# Substitutions in a minibinder against a DUF1579 domain-containing protein

The target is a DUF1579 domain-containing protein from a Pseudomonadota bacterium.

Target sequence: MRYLPTVLFGLTLSFAAHADATGTWKGYGEWAFQGSGVPCEMTMRYDESEAELKRLGGFFECGIVALHSDPLTWAKKDGALFLGDDASGTISENGFASREDYGDGVHIETKFNREGPVADYEERWINEKNVEIYKISGRLKLEGLRERP

Starting binder: MSKAAKVMLIQILLEELMKAEDPEEIEELKKEIVDIGKGVWMYRITIEDGKITIRLKREDEEQ

The predicted pose of the binder on its target:
Amino acid sequence: MRYLPTVLFGLTLSFAAHADATGTWKGYGEWAFQGSGVPCEMTMRYDESEAELKRLGGFFECGIVALHSDPLTWAKKDGALFLGDDASGTISENGFASREDYGDGVHIETKFNREGPVADYEERWINEKNVEIYKISGRLKLEGLRERP
Amino acid sequence: MSKAAKVMLIQILLEELMKAEDPEEIEELKKEIVDIGKGVWMYRITIEDGKITIRLKREDEEQ
Repeated sequence: MRYLPTVLFGLTLSFAAHADATGTWKGYGEWAFQGSGVPCEMTMRYDESEAELKRLGGFFECGIVALHSDPLTWAKKDGALFLGDDASGTISENGFASREDYGDGVHIETKFNREGPVADYEERWINEKNVEIYKISGRLKLEGLRERP
Repeated sequence: MSKAAKVMLIQILLEELMKAEDPEEIEELKKEIVDIGKGVWMYRITIEDGKITIRLKREDEEQ
């Protein structure tokens, strides 16, 4: 006879069944440069499967300034993230850390550290001299829970 | 002006924009930030729905 963990672990299974980054994550944080911070309303949207981590988009509303993250897809393999053939980060049940390269030698390092329906988000824009230009960080909560069969 | 100096100036102007209350000053700051951002290849800075919008250009999109 199989124990039915769904009944006893209803809250835990919702917590554990949402063991990836899929969904719309909303919260508050700040956009910092040179140590000063501006408050932001933050939205990130992800769709994670066995094979891929998809960022569907990002939008940080920091008063009169908006920061947008374009869609991007990483391949997943054995806890690693890839853009094409380039290893570009790590991923687990607890979130991910990623890198993406941009023009003028700038890259973005992102950390998404998830604990159930809550995640700590950090995004650092780093120039060609390894100097942090901007840092966006905040705490996000999952809005749209949906289990994929 | 060097790329590094342009990036730093954009940061300063963004801070001024966040403090500004005069509508004419706000519009002038937006225009100035957009114009300086044209000289920094990594930036795509536009004005959308009254907000200054910042996106990065991916390395594989343009040189």

All structures and binding effects described here come from computation, not from experiment.

## I52L and I54V

Together, I52L and I54V leave predicted binding about the same, so the starting design remains the baseline. Both positions lie in the binder's second strand and keep their backbone hydrogen bonds to target Ile64, Ala66 and His68. The smaller Val54 gives up target Val65, keeps Leu67 and gains Trp125, while Leu52 picks up the Val65 contact.

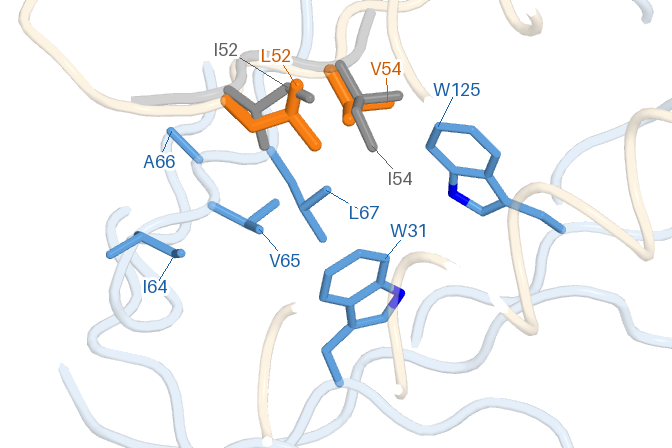
I52L and I54V near target Val65, Leu67 and Trp125, with old side chains gray, new ones orange and target residues blue. Throughout, dashed lines are the polar contacts of just the one model drawn; the description keeps to bonds found in a majority of the models.

## I54V

On its own, I54V is disfavored by the calculation and is dropped. Ile54 packs against target Val65 and Leu67, but with valine the binder has no reliable placement. This suggests that Leu52 makes up for the missing carbon in the previous step.

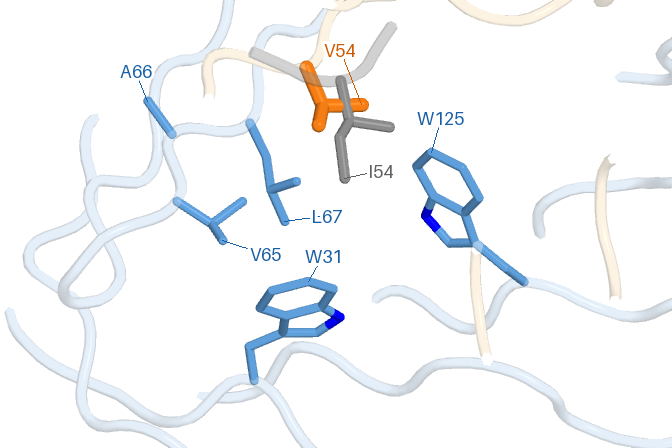
I54V beside target Val65, Leu67 and Trp125.

## V7R

V7R is predicted to improve binding and becomes the baseline. Val7, in the binder's first helix, only grazes target Ile133. Arginine reaches target Asp104 and Glu128, forms salt bridges with both, and lies against Val106. A long, positive side chain suits this acidic pair, which probably explains the gain. Elsewhere, binder Met18 gains target Phe33, and binder Gln11 loses its hydrogen bond to the backbone of target Ile133.

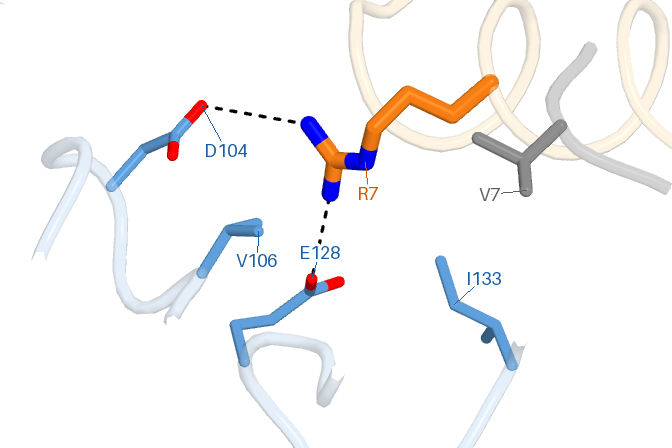
V7R with target Asp104, Val106, Glu128 and Ile133.

## Q11E and L17F

With Q11E and L17F, computed binding goes down sharply, and neither is kept. In the baseline, these first-helix positions rest on target Tyr134 and Ile64, respectively. The variant yields no trustworthy model of the complex, so the new charge and the bulkier ring both remain suspects.

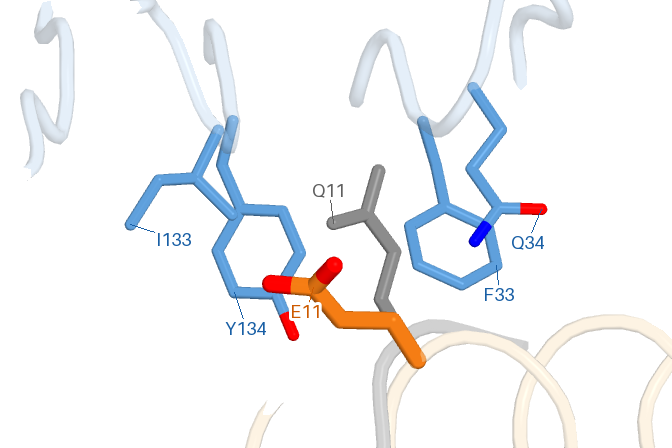
Q11E near target Phe33, Gln34, Ile133 and Tyr134.

## R7V and Q11E

The calculation disfavors R7V combined with Q11E, so the baseline stands. Returning to Val7 removes both salt bridges and the contact with target Val106, while Glu11 still lies against target Tyr134. Losing the arginine is the likelier cause. Since Glu11 permits a defined complex here, Phe17 may be the greater problem in the previous step, though it is never tested alone.

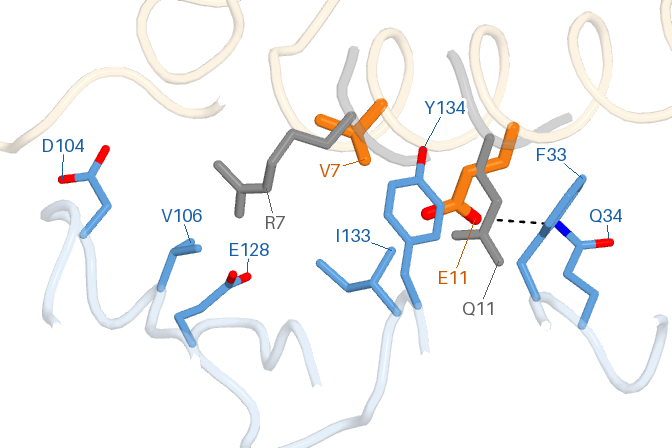
R7V and Q11E with target Asp104, Glu128 and Tyr134.

## R7N and Y43V

R7N with Y43V is predicted to impair binding and is set aside. Asn7, short and neutral, makes no lasting contact with the target. In the binder's first strand, Val43 touches target Trp125 as the tyrosine does. Binder Lys3 gains a salt bridge to target Asp104, but apparently this does not replace Arg7, although Val43 may share the blame.

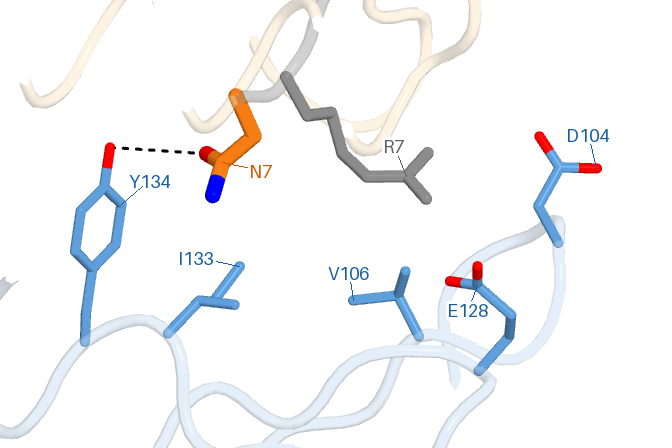
R7N near target Asp104, Val106 and Glu128.

## Q11N and T53H

Computed binding goes up with Q11N and T53H, and both join the baseline. The shorter Asn11 keeps its packing against target Tyr134 and adds a hydrogen bond to it. In the second strand, Thr53 simply rests on target His68, whereas His53 hydrogen-bonds to that residue and packs against Ala66. Binder Trp41 and Met42 also gain contacts with target Asp104. Either new side chain could account for the improvement.

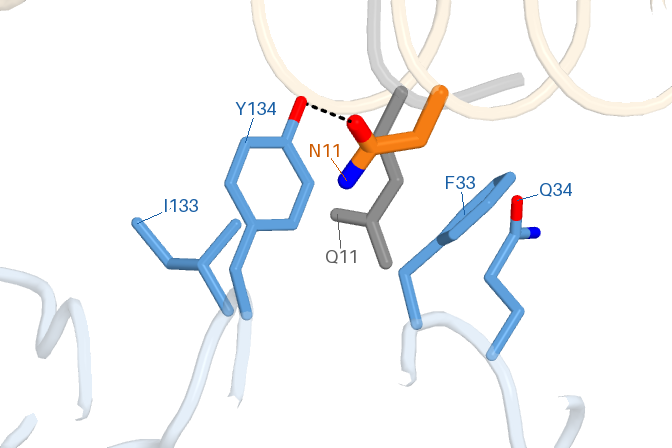
Q11N with target Phe33, Gln34, Ile133 and Tyr134.

## I54V

On this baseline, I54V is predicted to impair binding and is not retained. Ile54 now spans target Val65, Leu67 and Trp125. Valine preserves the backbone pairing but reaches only Leu67, so it probably underfills this hydrophobic patch.

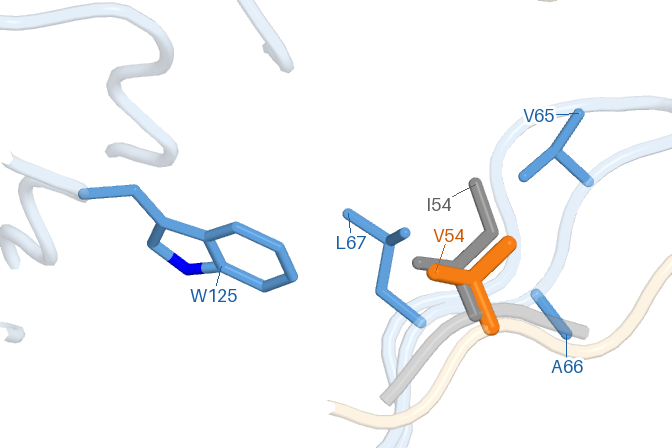
I54V among target Val65, Ala66, Leu67 and Trp125.

## K51I

K51I is disfavored by the calculation, and the lysine stays. From the second strand, Lys51 forms a salt bridge with target Glu61, hydrogen-bonds to the backbone of Gly63 and packs against Ile64. Isoleucine keeps only the last of these, and Lys30 in the binder's second helix loses its own contact with target Ile64. The lost polar interactions may contribute to the decline.

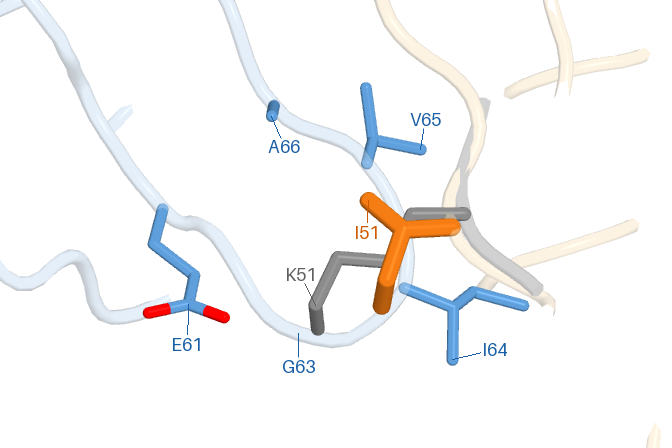
K51I beside target Glu61, Gly63 and Ile64.

## W41P and E62Q

The calculation favors W41P with E62Q, making this the new baseline. Trp41, in a binder loop, lies against target Gly103 and Asp104 and hydrogen-bonds to the latter. Pro41 has no persistent target contact, and neither does binder residue 62 before or after. The contacts therefore do not explain the gain. Proline might stiffen the loop, or removing a negative charge might help near an acidic target surface.

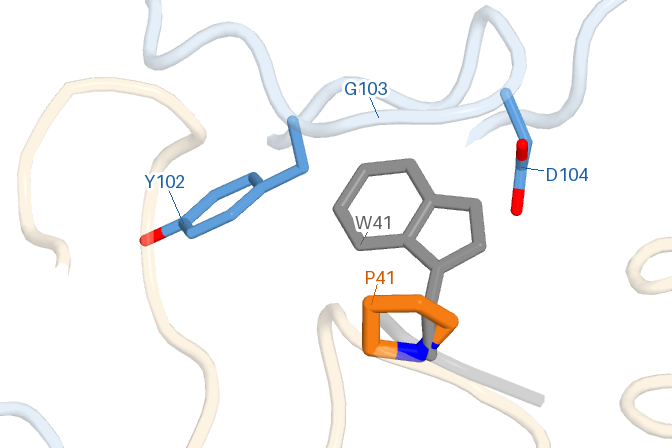
W41P near target Tyr102, Gly103 and Asp104.

## R7P and R55E

R7P and R55E together are predicted to impair binding severely and are discarded. Pro7 loses the salt bridges to target Asp104 and Glu128, and proline can also distort a helix. In the binder's second strand, Arg55 hydrogen-bonds to target His68 and pairs with Asp70. Glu55 still touches both but sets a negative charge beside the aspartate. Both substitutions plausibly contribute.

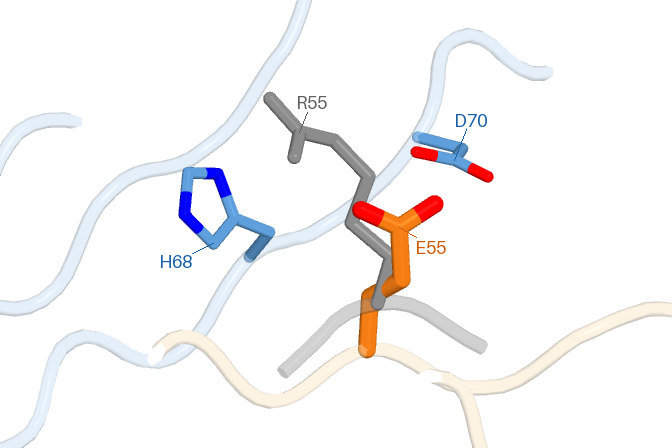
R55E with target His68 and Asp70.

## I52L

With I52L alone, computed binding is essentially unchanged, as is the baseline. Leu52 keeps the backbone hydrogen bonds to target Ile64 and Ala66 and adds packing against Val65. That contact may be redundant while binder Ile54 already covers the same residue.

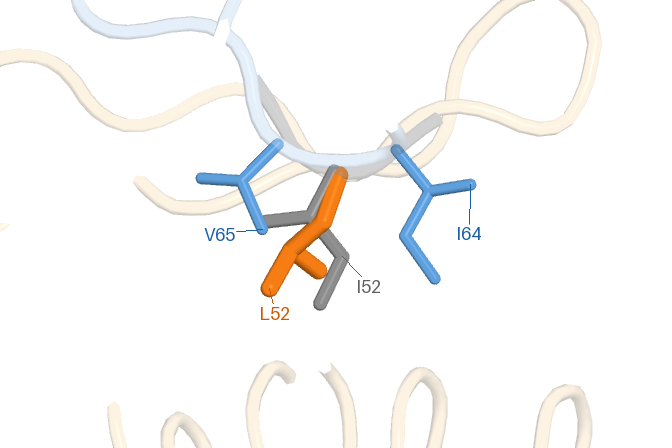
I52L next to target Ile64 and Val65.

## K51I

Repeated on the current baseline, K51I makes little difference to predicted binding and is not adopted. As before, isoleucine holds on to target Ile64 but loses the salt bridge to Glu61 and the hydrogen bond to Gly63. Those interactions therefore seem dispensable in this background. Binder Lys30 shows no loss of contact this time, which may bear on the different result.

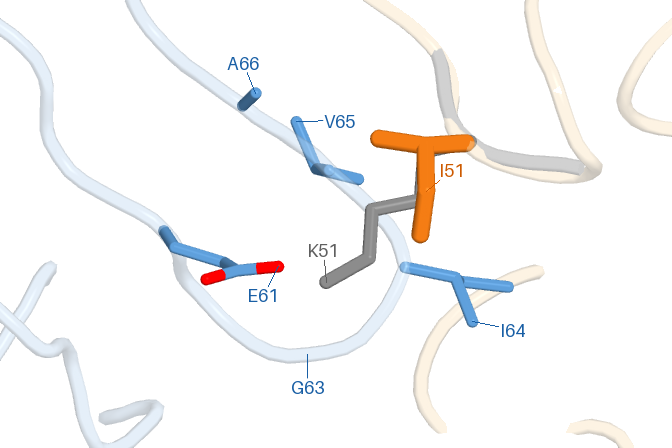
K51I with target Glu61, Gly63 and Ile64.

## L17I

L17I is neutral in the calculation, so the baseline keeps Leu17. Either side chain packs from the first helix onto target Ile64, and the variant adds a contact between binder Ile52 and target Val65. The site appears to accept aliphatic residues of this size with either branching pattern.

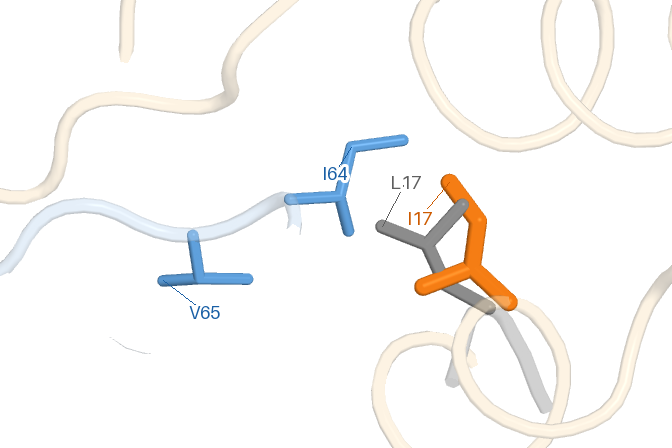
L17I beside target Ile64 and Val65.

## R55L and L56Q

Computed binding goes down steeply with R55L and L56Q, and both are rejected. Leu55 still touches target His68 and Asp70 but can form neither the hydrogen bond nor the salt bridge. Binder Leu56 sits against target Tyr102, Ile108 and Trp125, whereas glutamine loses Ile108 and brings a polar amide into this hydrophobic cluster. Each substitution looks mismatched, but their effects cannot be separated.

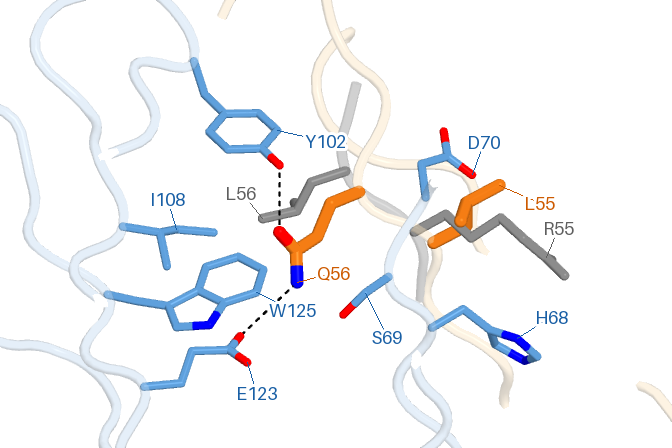
R55L and L56Q with target His68, Asp70, Tyr102, Ile108 and Trp125.

## I52R and L56F

The pair I52R and L56F is strongly disfavored by the calculation and goes no further. No dependable binding arrangement emerges, so any explanation is tentative. Arg52 would put a charge near target Ile64 and Val65, where the strands pair, and Phe56 might crowd the space that leucine fills among target Tyr102, Ile108 and Trp125.

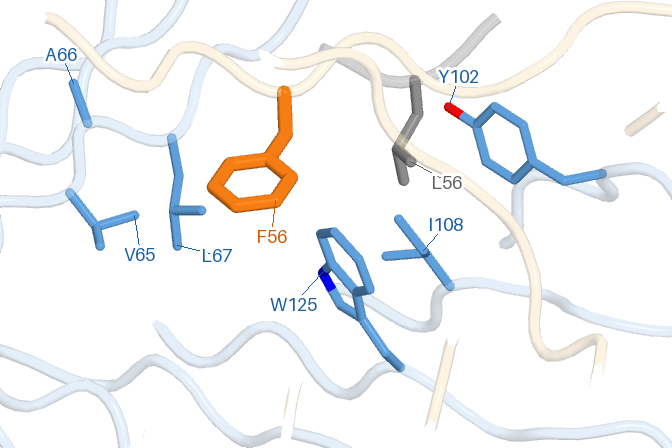
L56F, with the variant overlaid on the earlier design's pose, near target Tyr102, Ile108 and Trp125.

## H53Y

H53Y is predicted to impair binding, and histidine is retained. Both rings pack against target Phe59, Ala66 and His68, but tyrosine lacks the hydrogen bond to His68. With the same packing partners on either side of the comparison, that bond is the likely difference.

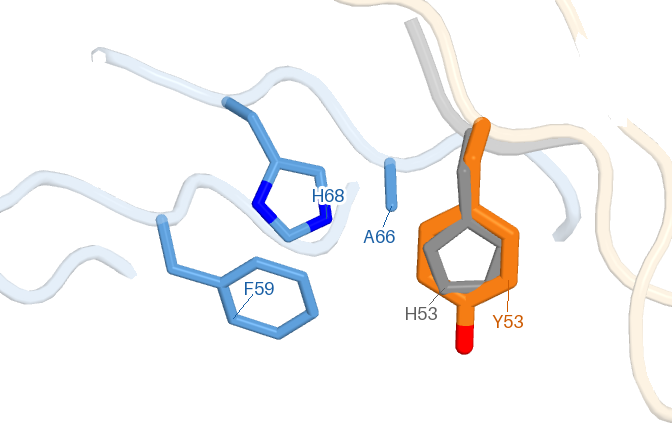
H53Y with target Phe59, Ala66 and His68.

## L14A

With L14A, computed binding goes down, and the baseline holds. Leu14 extends from the first helix onto target Trp31, which alanine hardly reaches. The methyl group probably leaves too much of the indole ring uncovered.

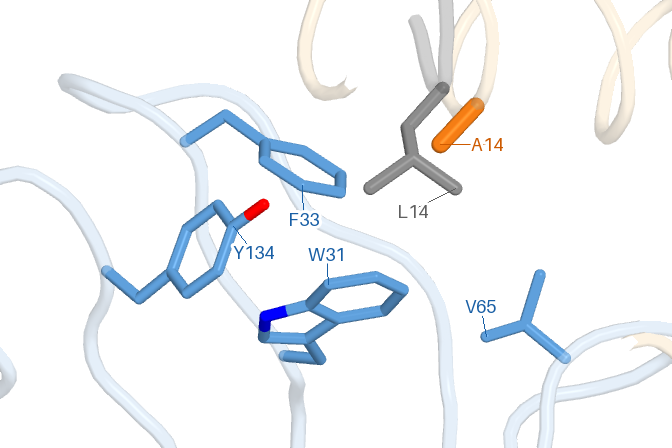
L14A near target Trp31, Phe33, Val65 and Tyr134.

## The final design

The best design carries V7R, Q11N, W41P, T53H and E62Q. It is predicted to bind far better than the starting design, and its interface is modelled with confidence.

Final binder: MSKAAKRMLINILLEELMKAEDPEEIEELKKEIVDIGKGVPMYRITIEDGKIHIRLKREDEQQ

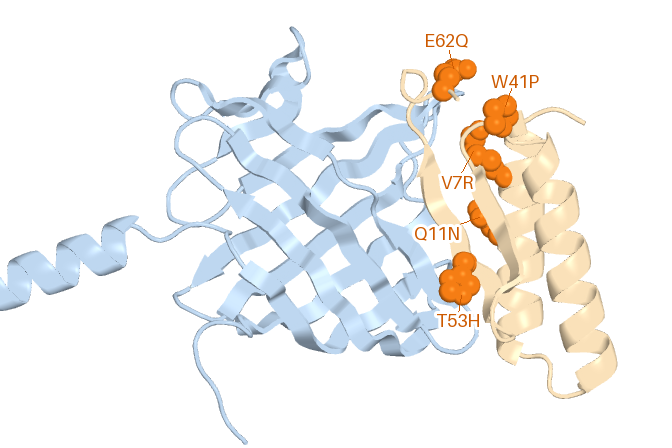
The final complex, with the target pale blue, the binder pale orange and the side chains that differ from the start as orange spheres.

## What this target wants from a binder

The predictions favor a binder strand whose residues 52 and 54 pair with the target backbone at Ile64, Ala66 and His68. Its side chains alternate in character. Ile54 and Leu56 face hydrophobic target residues, including Val65, Leu67, Tyr102, Ile108 and Trp125. His53 and Arg55 hydrogen-bond to target His68, and the arginine also pairs with Asp70.

On the first helix, the calculation favors Arg7 for target Asp104 and Glu128, the clearest gain from a single substitution, and a hydrophobic residue the size of Leu14 over target Trp31. Asn11 suits target Tyr134, though its benefit is not separated from that of His53. Leucine and isoleucine serve about equally at binder positions 17 and 52, and the final design appears to need neither the charge of Lys51 nor a tryptophan at 41.

The predictions argue against shrinking binder residue 14, shrinking 54 without compensation, or putting tyrosine at 53. Evidence from paired substitutions also cautions against losing the positive charge at 7 or 55, placing polar or charged residues at 52 or 56, and introducing phenylalanine at 17 or 56.